Designing a minibinder against DinB

How can a small helical protein grip a surface that mixes greasy side chains with histidines and exposed backbone? Nonpolar patches need covering, while polar groups that give up water need new hydrogen bonds. That was the problem posed by the damage-inducible protein DinB from the FCB group. All structures and outcomes here are computed predictions, untested by experiment.

The target: MNHLHRLFAHMAWADDRALKSLHDSRSSVAGAMAIYSHVLGAEHTWLTRITGAKAAMAVWPTLTLEECARVGRENVEAFERIIADATAEQLHGGITYRNSAGDEFTSSLEDILLHVALHGAYHRAQVALMLRSAGETPATTDYIFFTRGAPAATQPPR

The starting 94-residue binder: SDMAEDIRELLRLLARLIKSANSSDASSEEGIQARLQLLLQMRQVVSKMKKSIRSSKNADSKASKAALAALEKLERILDRMIIAIIKKMDGFNF

Folding the sequences together gives this model.
């Protein structure tokens, strides 16, 4: 439980730093925005699979910066509630879902939570690469940097 | 000139991209990764060209504005291709 709380605290911090980097960009960032929006769309999709709710957005949504901020907060709050309320039985328990091709899978709640955090880190690296390729200097979102007390929603140290 | 060299580099990268897309390995993970790398290199060259134009003494000329507009169109095309590849690679997570 403590590891999941810390992992999702990192996700909240990292999502916020990436959003600020997109907000502060002076260049066209449409590609980076598409990938960042997918991080949030994937988070939402996994939440609907865990809760049984209907999806409110595509896995690859088109979001404005303001919508990204709102969806990101909603996603983090929902995951934090799931982690806070989960029993050991629920963490090991299976969630059955269908992929976009319609194939059925069952995964433990714990594995889904780990996947969400890892998937976010994977794509935030791509967001950073897209921003750097456009001549911007994005904030680092590395987990180890988070553990050193880096503040959320700030520019990286020079 | 630096602009002429950048144009030659873009053409070289484009030729490599076309060759990779036509190879027997085109649908493999390795082939997809190779094309992604080529597209990112092209994007970096476009960014370098835009920066060079914007920092020139002629940055406000009609010719410079037209060149920037063309490079922005190319950048959008490259971004769409990059995103399409990333969507394909993300298929293992859906």
């Amino acid at each position: 439980m403590n590891h999941l709380h810390r992992l999702f605290a990192h996700m909240a911090w990292a999502d916020d730093r990436a959003l600020k980097s997109l907000h502060d960009s002076r260049s066209s960032v449409a590609g980076a925005m598409a990938i960042y929006s997918h991080v949030l769309g994937a988070e939402h999709t996994w939440l609907t699979r865990i809760t049984g709710a209907k999806a409110a957005m595509a896995v690859w949504p088109t979001l404005t910066l303001e919508e990204c901020a709102r969806v990101g907060r909603e996603n983090v709050e929902a995951f934090e509630r799931i982690i806070a309320d989960a029993t050991a039985e629920q963490l090991h328990g299976g969630i059955t879902y269908r992929n976009s091709a319609g194939d059925e899978f069952t995964s433990s709640l714990e594995d889904i939570l780990l996947h969400v955090a890892l998937h976010g880190a994977y794509h935030r690296a791509q967001v950073a690469l897209m921003l750097r390729s456009a001549g911007e200097t994005p904030a680092t979102t590395d987990y180890i940097f988070f553990t050193r007390g880096a503040p959320a929603a700030t520019q990286p140290p020079r | 000139s630096d602009m002429a060299e950048d144009i030659r580099e873009l053409l070289r990268l484009l030729a490599r991209l076309i060759k990779s897309a036509n190879s027997s390995d085109a649908s493999s993970e390795e082939g997809i990764q190779a094309r992604l790398q080529l597209l990112l290199q092209m994007r970096q060259v476009v960014s370098k060209m835009k920066k060079s134009i914007r920092s020139s003494k002629n940055a406000d000329s009609k010719a410079s504005k037209a060149a920037l507009a063309a490079l922005e169109k190319l950048e959008r095309i490259l971004d769409r291709m990059i995103i399409a590849i990333i969507k394909k690679m993300d298929g293992f997570n859906f």

Each design mutated the incumbent, the best binder so far. Mutated positions belong to the binder, and the residues they contact belong to the target.

The first design, D90→E, lengthened an acid in the binder's third helix that hydrogen bonded to target H38, H119 and H123. Its predicted affinity came out ahead of the starting binder's, making it the incumbent. Glutamate kept the same partners, and binder F94 gained contact with target T45. The extra methylene may let the carboxylate reach the histidines more comfortably.

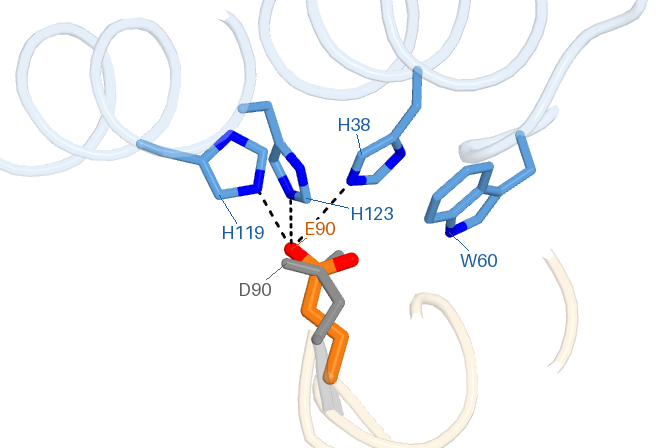
D90→E beside target H38, W60, H119 and H123, with the old side chain gray, the new one orange and target residues blue. Here and below, any dashes link polar atoms that lie close in one sampled model; some don't hold up in repeat predictions, and the text doesn't count them.

Q44→T/K87→W/F94→Q changed a second-helix contact with S133, a third-helix contact with W60, and the terminal phenylalanine, which lay against H38, A42, T45, W46, V59 and H119. Modelled engagement fell far below the incumbent's. W87 still met W60, but T44 only grazed S133, and Q94 merely brushed N99 and A101. Vacating the phenylalanine's pocket plausibly hurt, though the mutations cannot be separated.

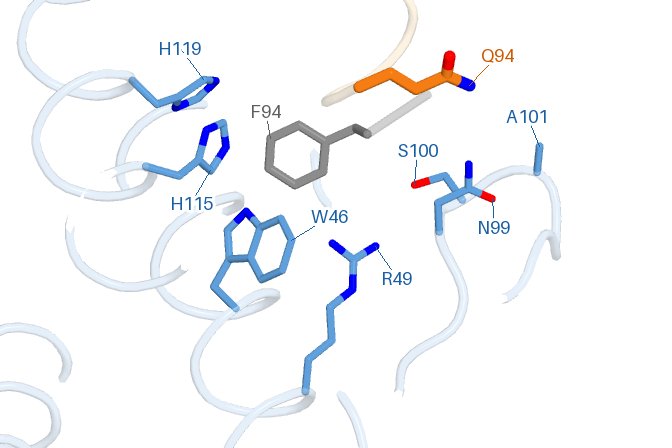
F94→Q with target W46, R49, N99, S100, A101, H115 and H119.

K87→Y/E90→D replaced the lysine on W60 and shortened the acid at the histidines. Following these mutations, predicted binding was greatly reduced. Y87 stayed on W60 and D90 kept the hydrogen bonds, while binder F94 lost T45. Undoing the earlier gain probably contributed, but the contacts hardly explain so large a drop.

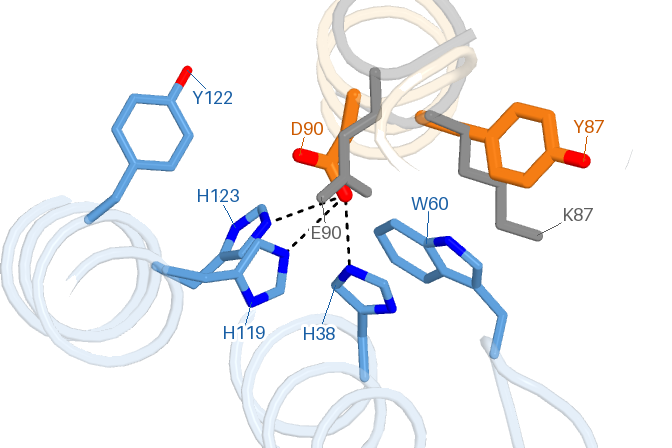
E90→D and K87→Y with target H38, W60, H119, Y122 and H123.

S47→F/K87→F/F94→T altered a second-helix serine bonded to the backbone of A134, the lysine on W60 and the pocket-filling phenylalanine. Computed binding trailed the incumbent's badly, and no reliable bound arrangement emerged. Phenylalanine cannot make the serine's hydrogen bond, and threonine may be too short for the pocket.

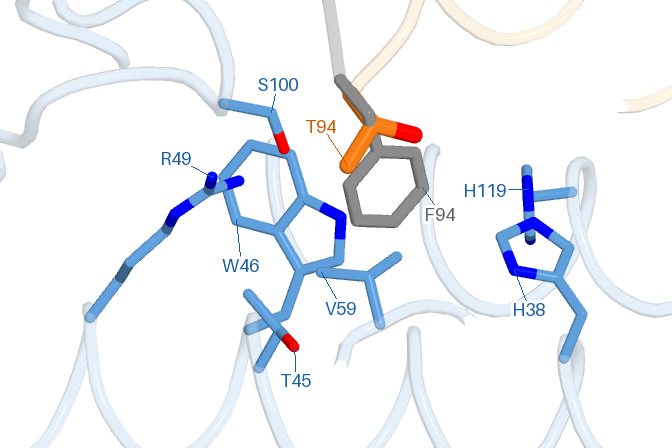
F94→T with target H38, T45, W46, R49, V59, S100 and H119.

I86→R/F94→M changed the same phenylalanine and a third-helix isoleucine resting on I35, W60 and Q126. Predicted affinity came out far behind, and the binder could not be placed with confidence. Burying a charge on that largely nonpolar patch is a plausible cause.

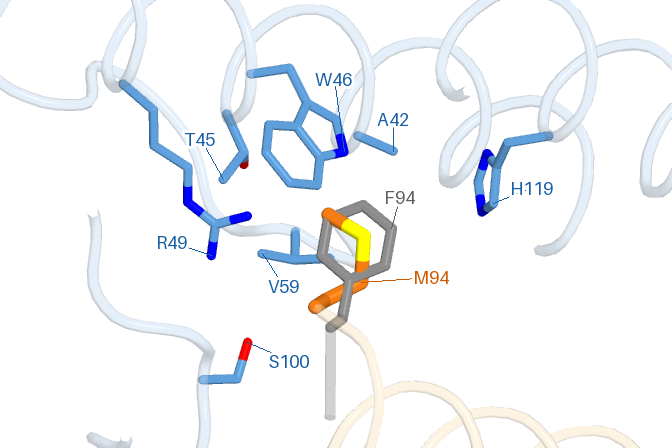
F94→M with target A42, T45, W46, R49, V59, S100 and H119.

L40→V/I83→V trimmed a second-helix leucine on L129 and a third-helix isoleucine on G31, A34 and I35. Modelled engagement improved, and both valines were carried forward. V40 held L129, V83 traded I35 for W60, and binder D79 gained a hydrogen bond to the backbone of target A30, although binder R43 lost contacts. Smaller side chains may have let the helices settle closer.

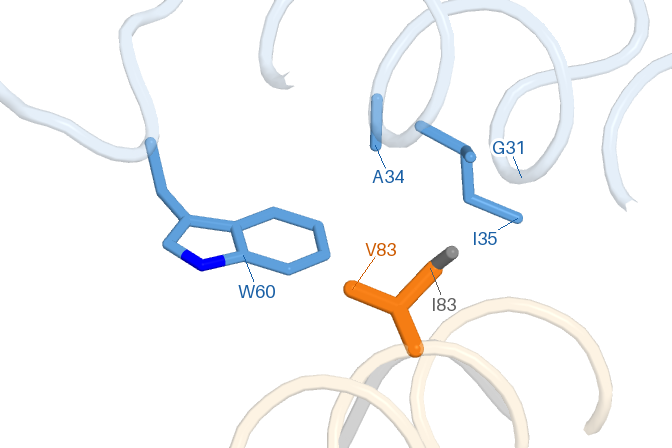
I83→V with target G31, A34, I35 and W60.

D79→N/V83→T/M89→V came next, all in the third helix. D79 had bonded to the backbone of A30 and G31, V83 had covered G31, A34 and W60, and M89 had skimmed Y122. Afterward, predicted binding was much weaker. N79 lost the backbone bonds, T83 made only faint contact, and V89 made nothing lasting. A carboxylate likely suits the backbone NH groups at the start of this target helix better than a neutral amide does.

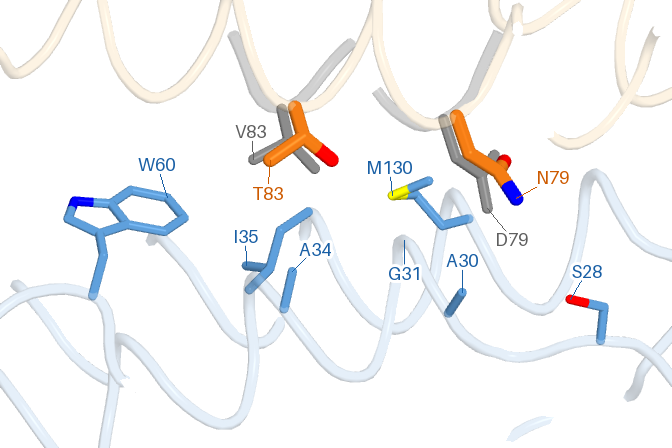
D79→N and V83→T with target S28, A30, G31, A34, I35, W60 and M130.

K87→L/N93→Q replaced the lysine on W60 and a tail residue that brushed N99. Computed binding fell well short of the incumbent's. Both replacements kept similar contacts, yet binder D79 lost its hold on target A30 and G31. The helix may have shifted, for reasons the local contacts do not reveal.

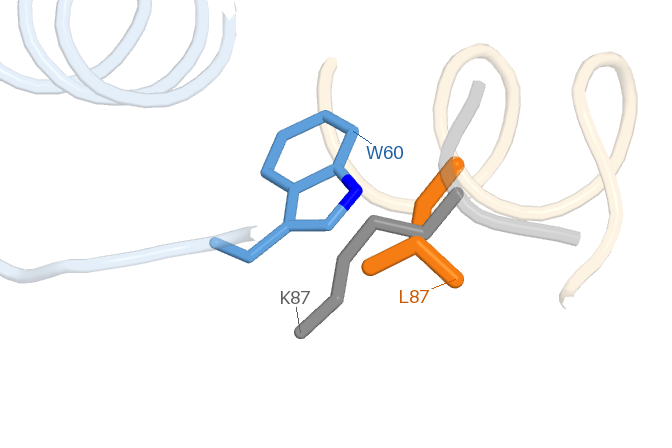
K87→L beside target W60.

A15→P/F92→G/F94→Q changed a first-helix alanine with no lasting target contact, a tail phenylalanine against A101, and the terminal one in its pocket. Predicted affinity came out ahead, and this became the incumbent. P15 stayed off the interface, while the backbone of G92 bonded to N99, S100 and A101. Q94 now hydrogen bonded to W46, H115 and H119, with its backbone engaging R49 and S100. The same glutamine had failed to settle there earlier, so glycine's flexibility may have let the tail seat it, although no design isolated that effect.

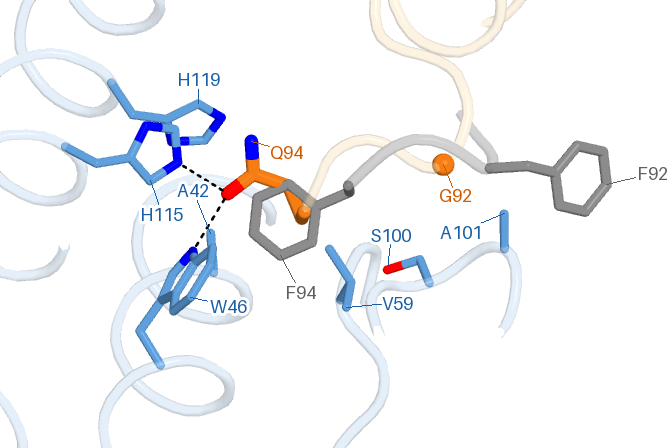
F94→Q and F92→G with target A42, W46, V59, S100, A101, H115 and H119.

Q44→E/D79→N/E90→S altered the contact with S133, the aspartate at A30 and G31, and the glutamate at the histidines. Modelled engagement dropped sharply. E44 still touched S133, but N79 and S90 made none of their predecessors' hydrogen bonds, and binder Q94 lost its bond to target W46. Removing both acidic anchors probably accounts for much of the loss.

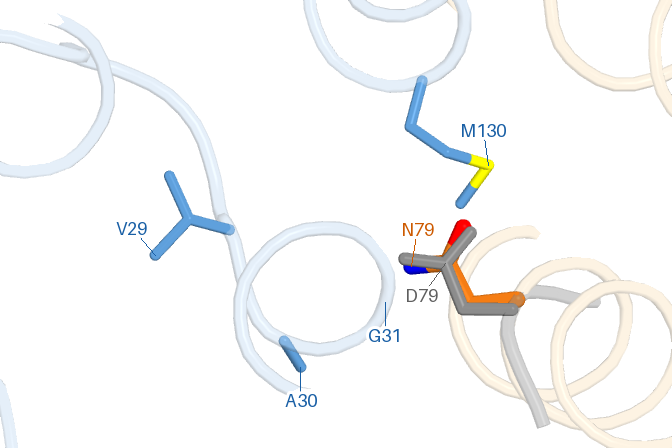
D79→N with target V29, A30, G31 and M130.

D79→E/I82→E lengthened that aspartate and charged a third-helix isoleucine lying on M130. With these mutations, predicted binding was reduced. E79 bonded to S28 instead of the A30 and G31 backbone, and E82 remained on M130. The longer acid seemingly overshot its site, and a carboxylate is a poor neighbor for methionine.

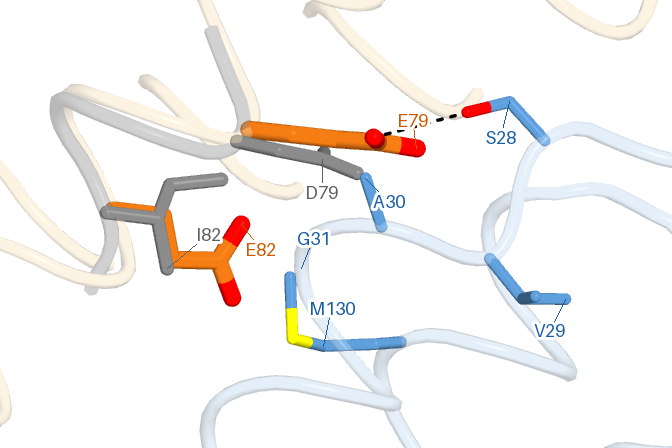
D79→E and I82→E with target S28, V29, A30, G31 and M130.

I86→Q/Q94→Y replaced the isoleucine on I35 and Q126 and the glutamine bonded to W46, H115 and H119. Computed binding lagged far behind the incumbent's. Q86 gained a hydrogen bond to Q126, but Y94 lay against H38, A42, T45 and V59 without the glutamine's bonds, and binder D79 lost its backbone partners. Ring packing apparently could not repay those losses.

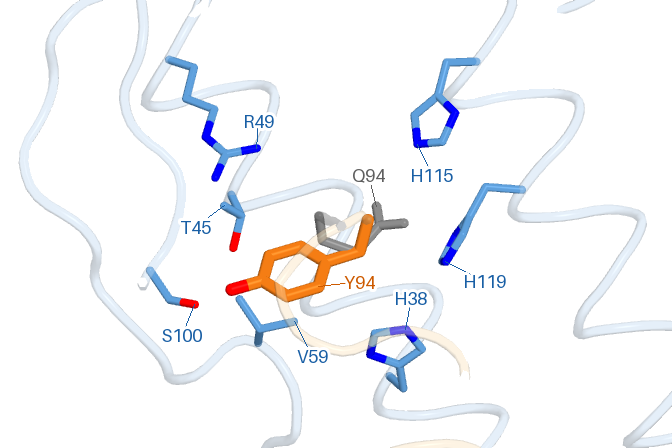
Q94→Y with target H38, T45, R49, V59, S100, H115 and H119.

D79→M/V83→T/Q94→N changed the aspartate at A30 and G31, the valine on G31, A34, I35 and W60, and the same glutamine. Predicted affinity came out far lower. M79 kept only M130, T83 again made little contact, and N94 bonded to H38 instead of W46, H115 and H119. Asparagine was probably too short, and methionine cannot replace a carboxylate's hydrogen bonds.

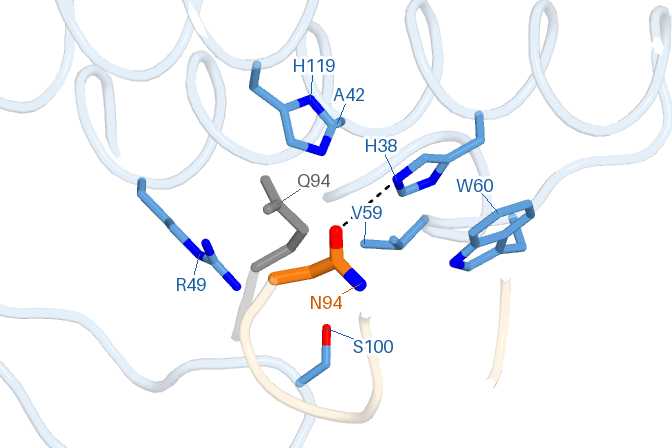
Q94→N with target H38, A42, R49, V59, W60, S100 and H119.

Q44→T/I82→V/M89→H changed the glutamine on S133, the isoleucine on M130 and a methionine with no persistent contact. Modelled engagement rose, giving a new incumbent. T44 only grazed S133, V82 kept M130, and H89 found no regular partner. Binder V40 and I86 regained target L129 and W60, respectively, though binder R43 and G92 lost contacts. Less bulk may have eased the fit, but the contacts single out no cause.

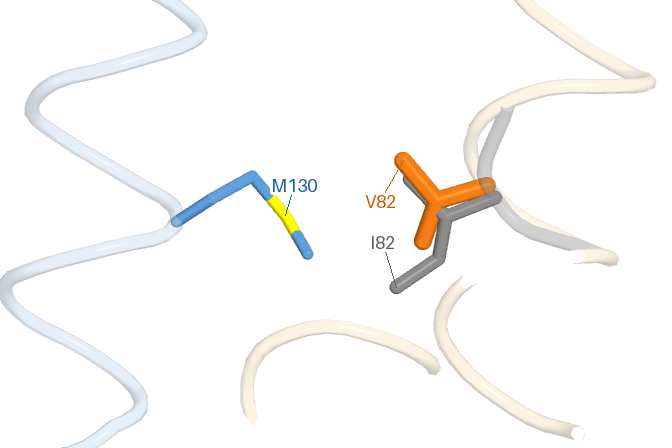
I82→V beside target M130.

K50→E/E90→R/G92→V reversed the charges of a second-helix lysine skimming S27 and the glutamate at the histidines, and enlarged the glycine bonded to N99 and S100. Predicted binding was then greatly reduced. E50 made no lasting contact, R90 left the histidines for Y122, V92 lost S100, and binder Q94 lost its bonds to target W46 and H115. Arginine likely could not stand in for the acid, and valine may have restricted the tail.

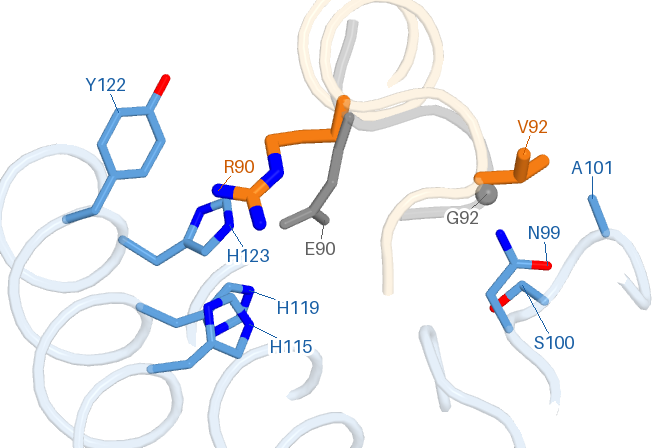
E90→R and G92→V with target N99, S100, A101, H115, H119, Y122 and H123.

The best design overall was therefore the one that added Q44→T/I82→V/M89→H. It was predicted to bind far better than the start, with a confidently modelled interface.

Its sequence: SDMAEDIRELLRLLPRLIKSANSSDASSEEGIQARLQLLVQMRTVVSKMKKSIRSSKNADSKASKAALAALEKLERILDRMVVAIIKKHEGGNQ

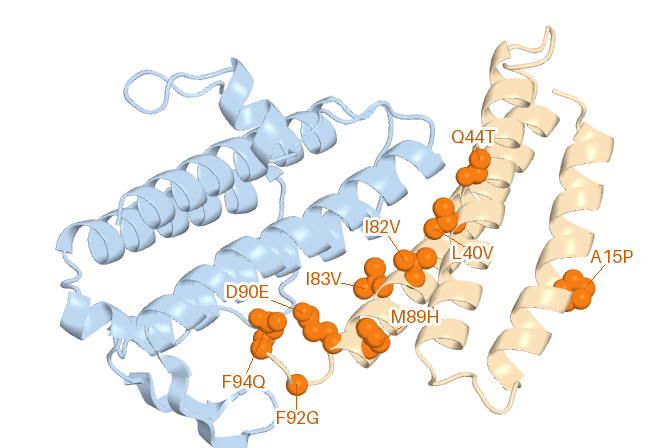
The final complex, with the target pale blue, the binder pale orange and side chains that differ from the start as orange spheres.

For this target, the predictions favor acids of particular lengths on the binder's third helix: aspartate at 79 for the backbone of target A30 and G31, and glutamate at 90 for target H38, H119 and H123. Between them, they favor compact nonpolar side chains, with binder V82 on target M130, V83 on G31, A34 and W60, and I86 on I35, W60 and Q126. In the tail, they favor glycine at 92 together with glutamine at 94, which reached target W46, H115 and H119. Binder V40, R43 and S47 add support along target L129, S133 and A134.

The changes to avoid, tentatively since most came in groups, are removing either acid, putting polar side chains at 82, 83 or 86, swapping K87 for an aromatic residue or leucine, and disturbing the glycine and glutamine pairing in the tail.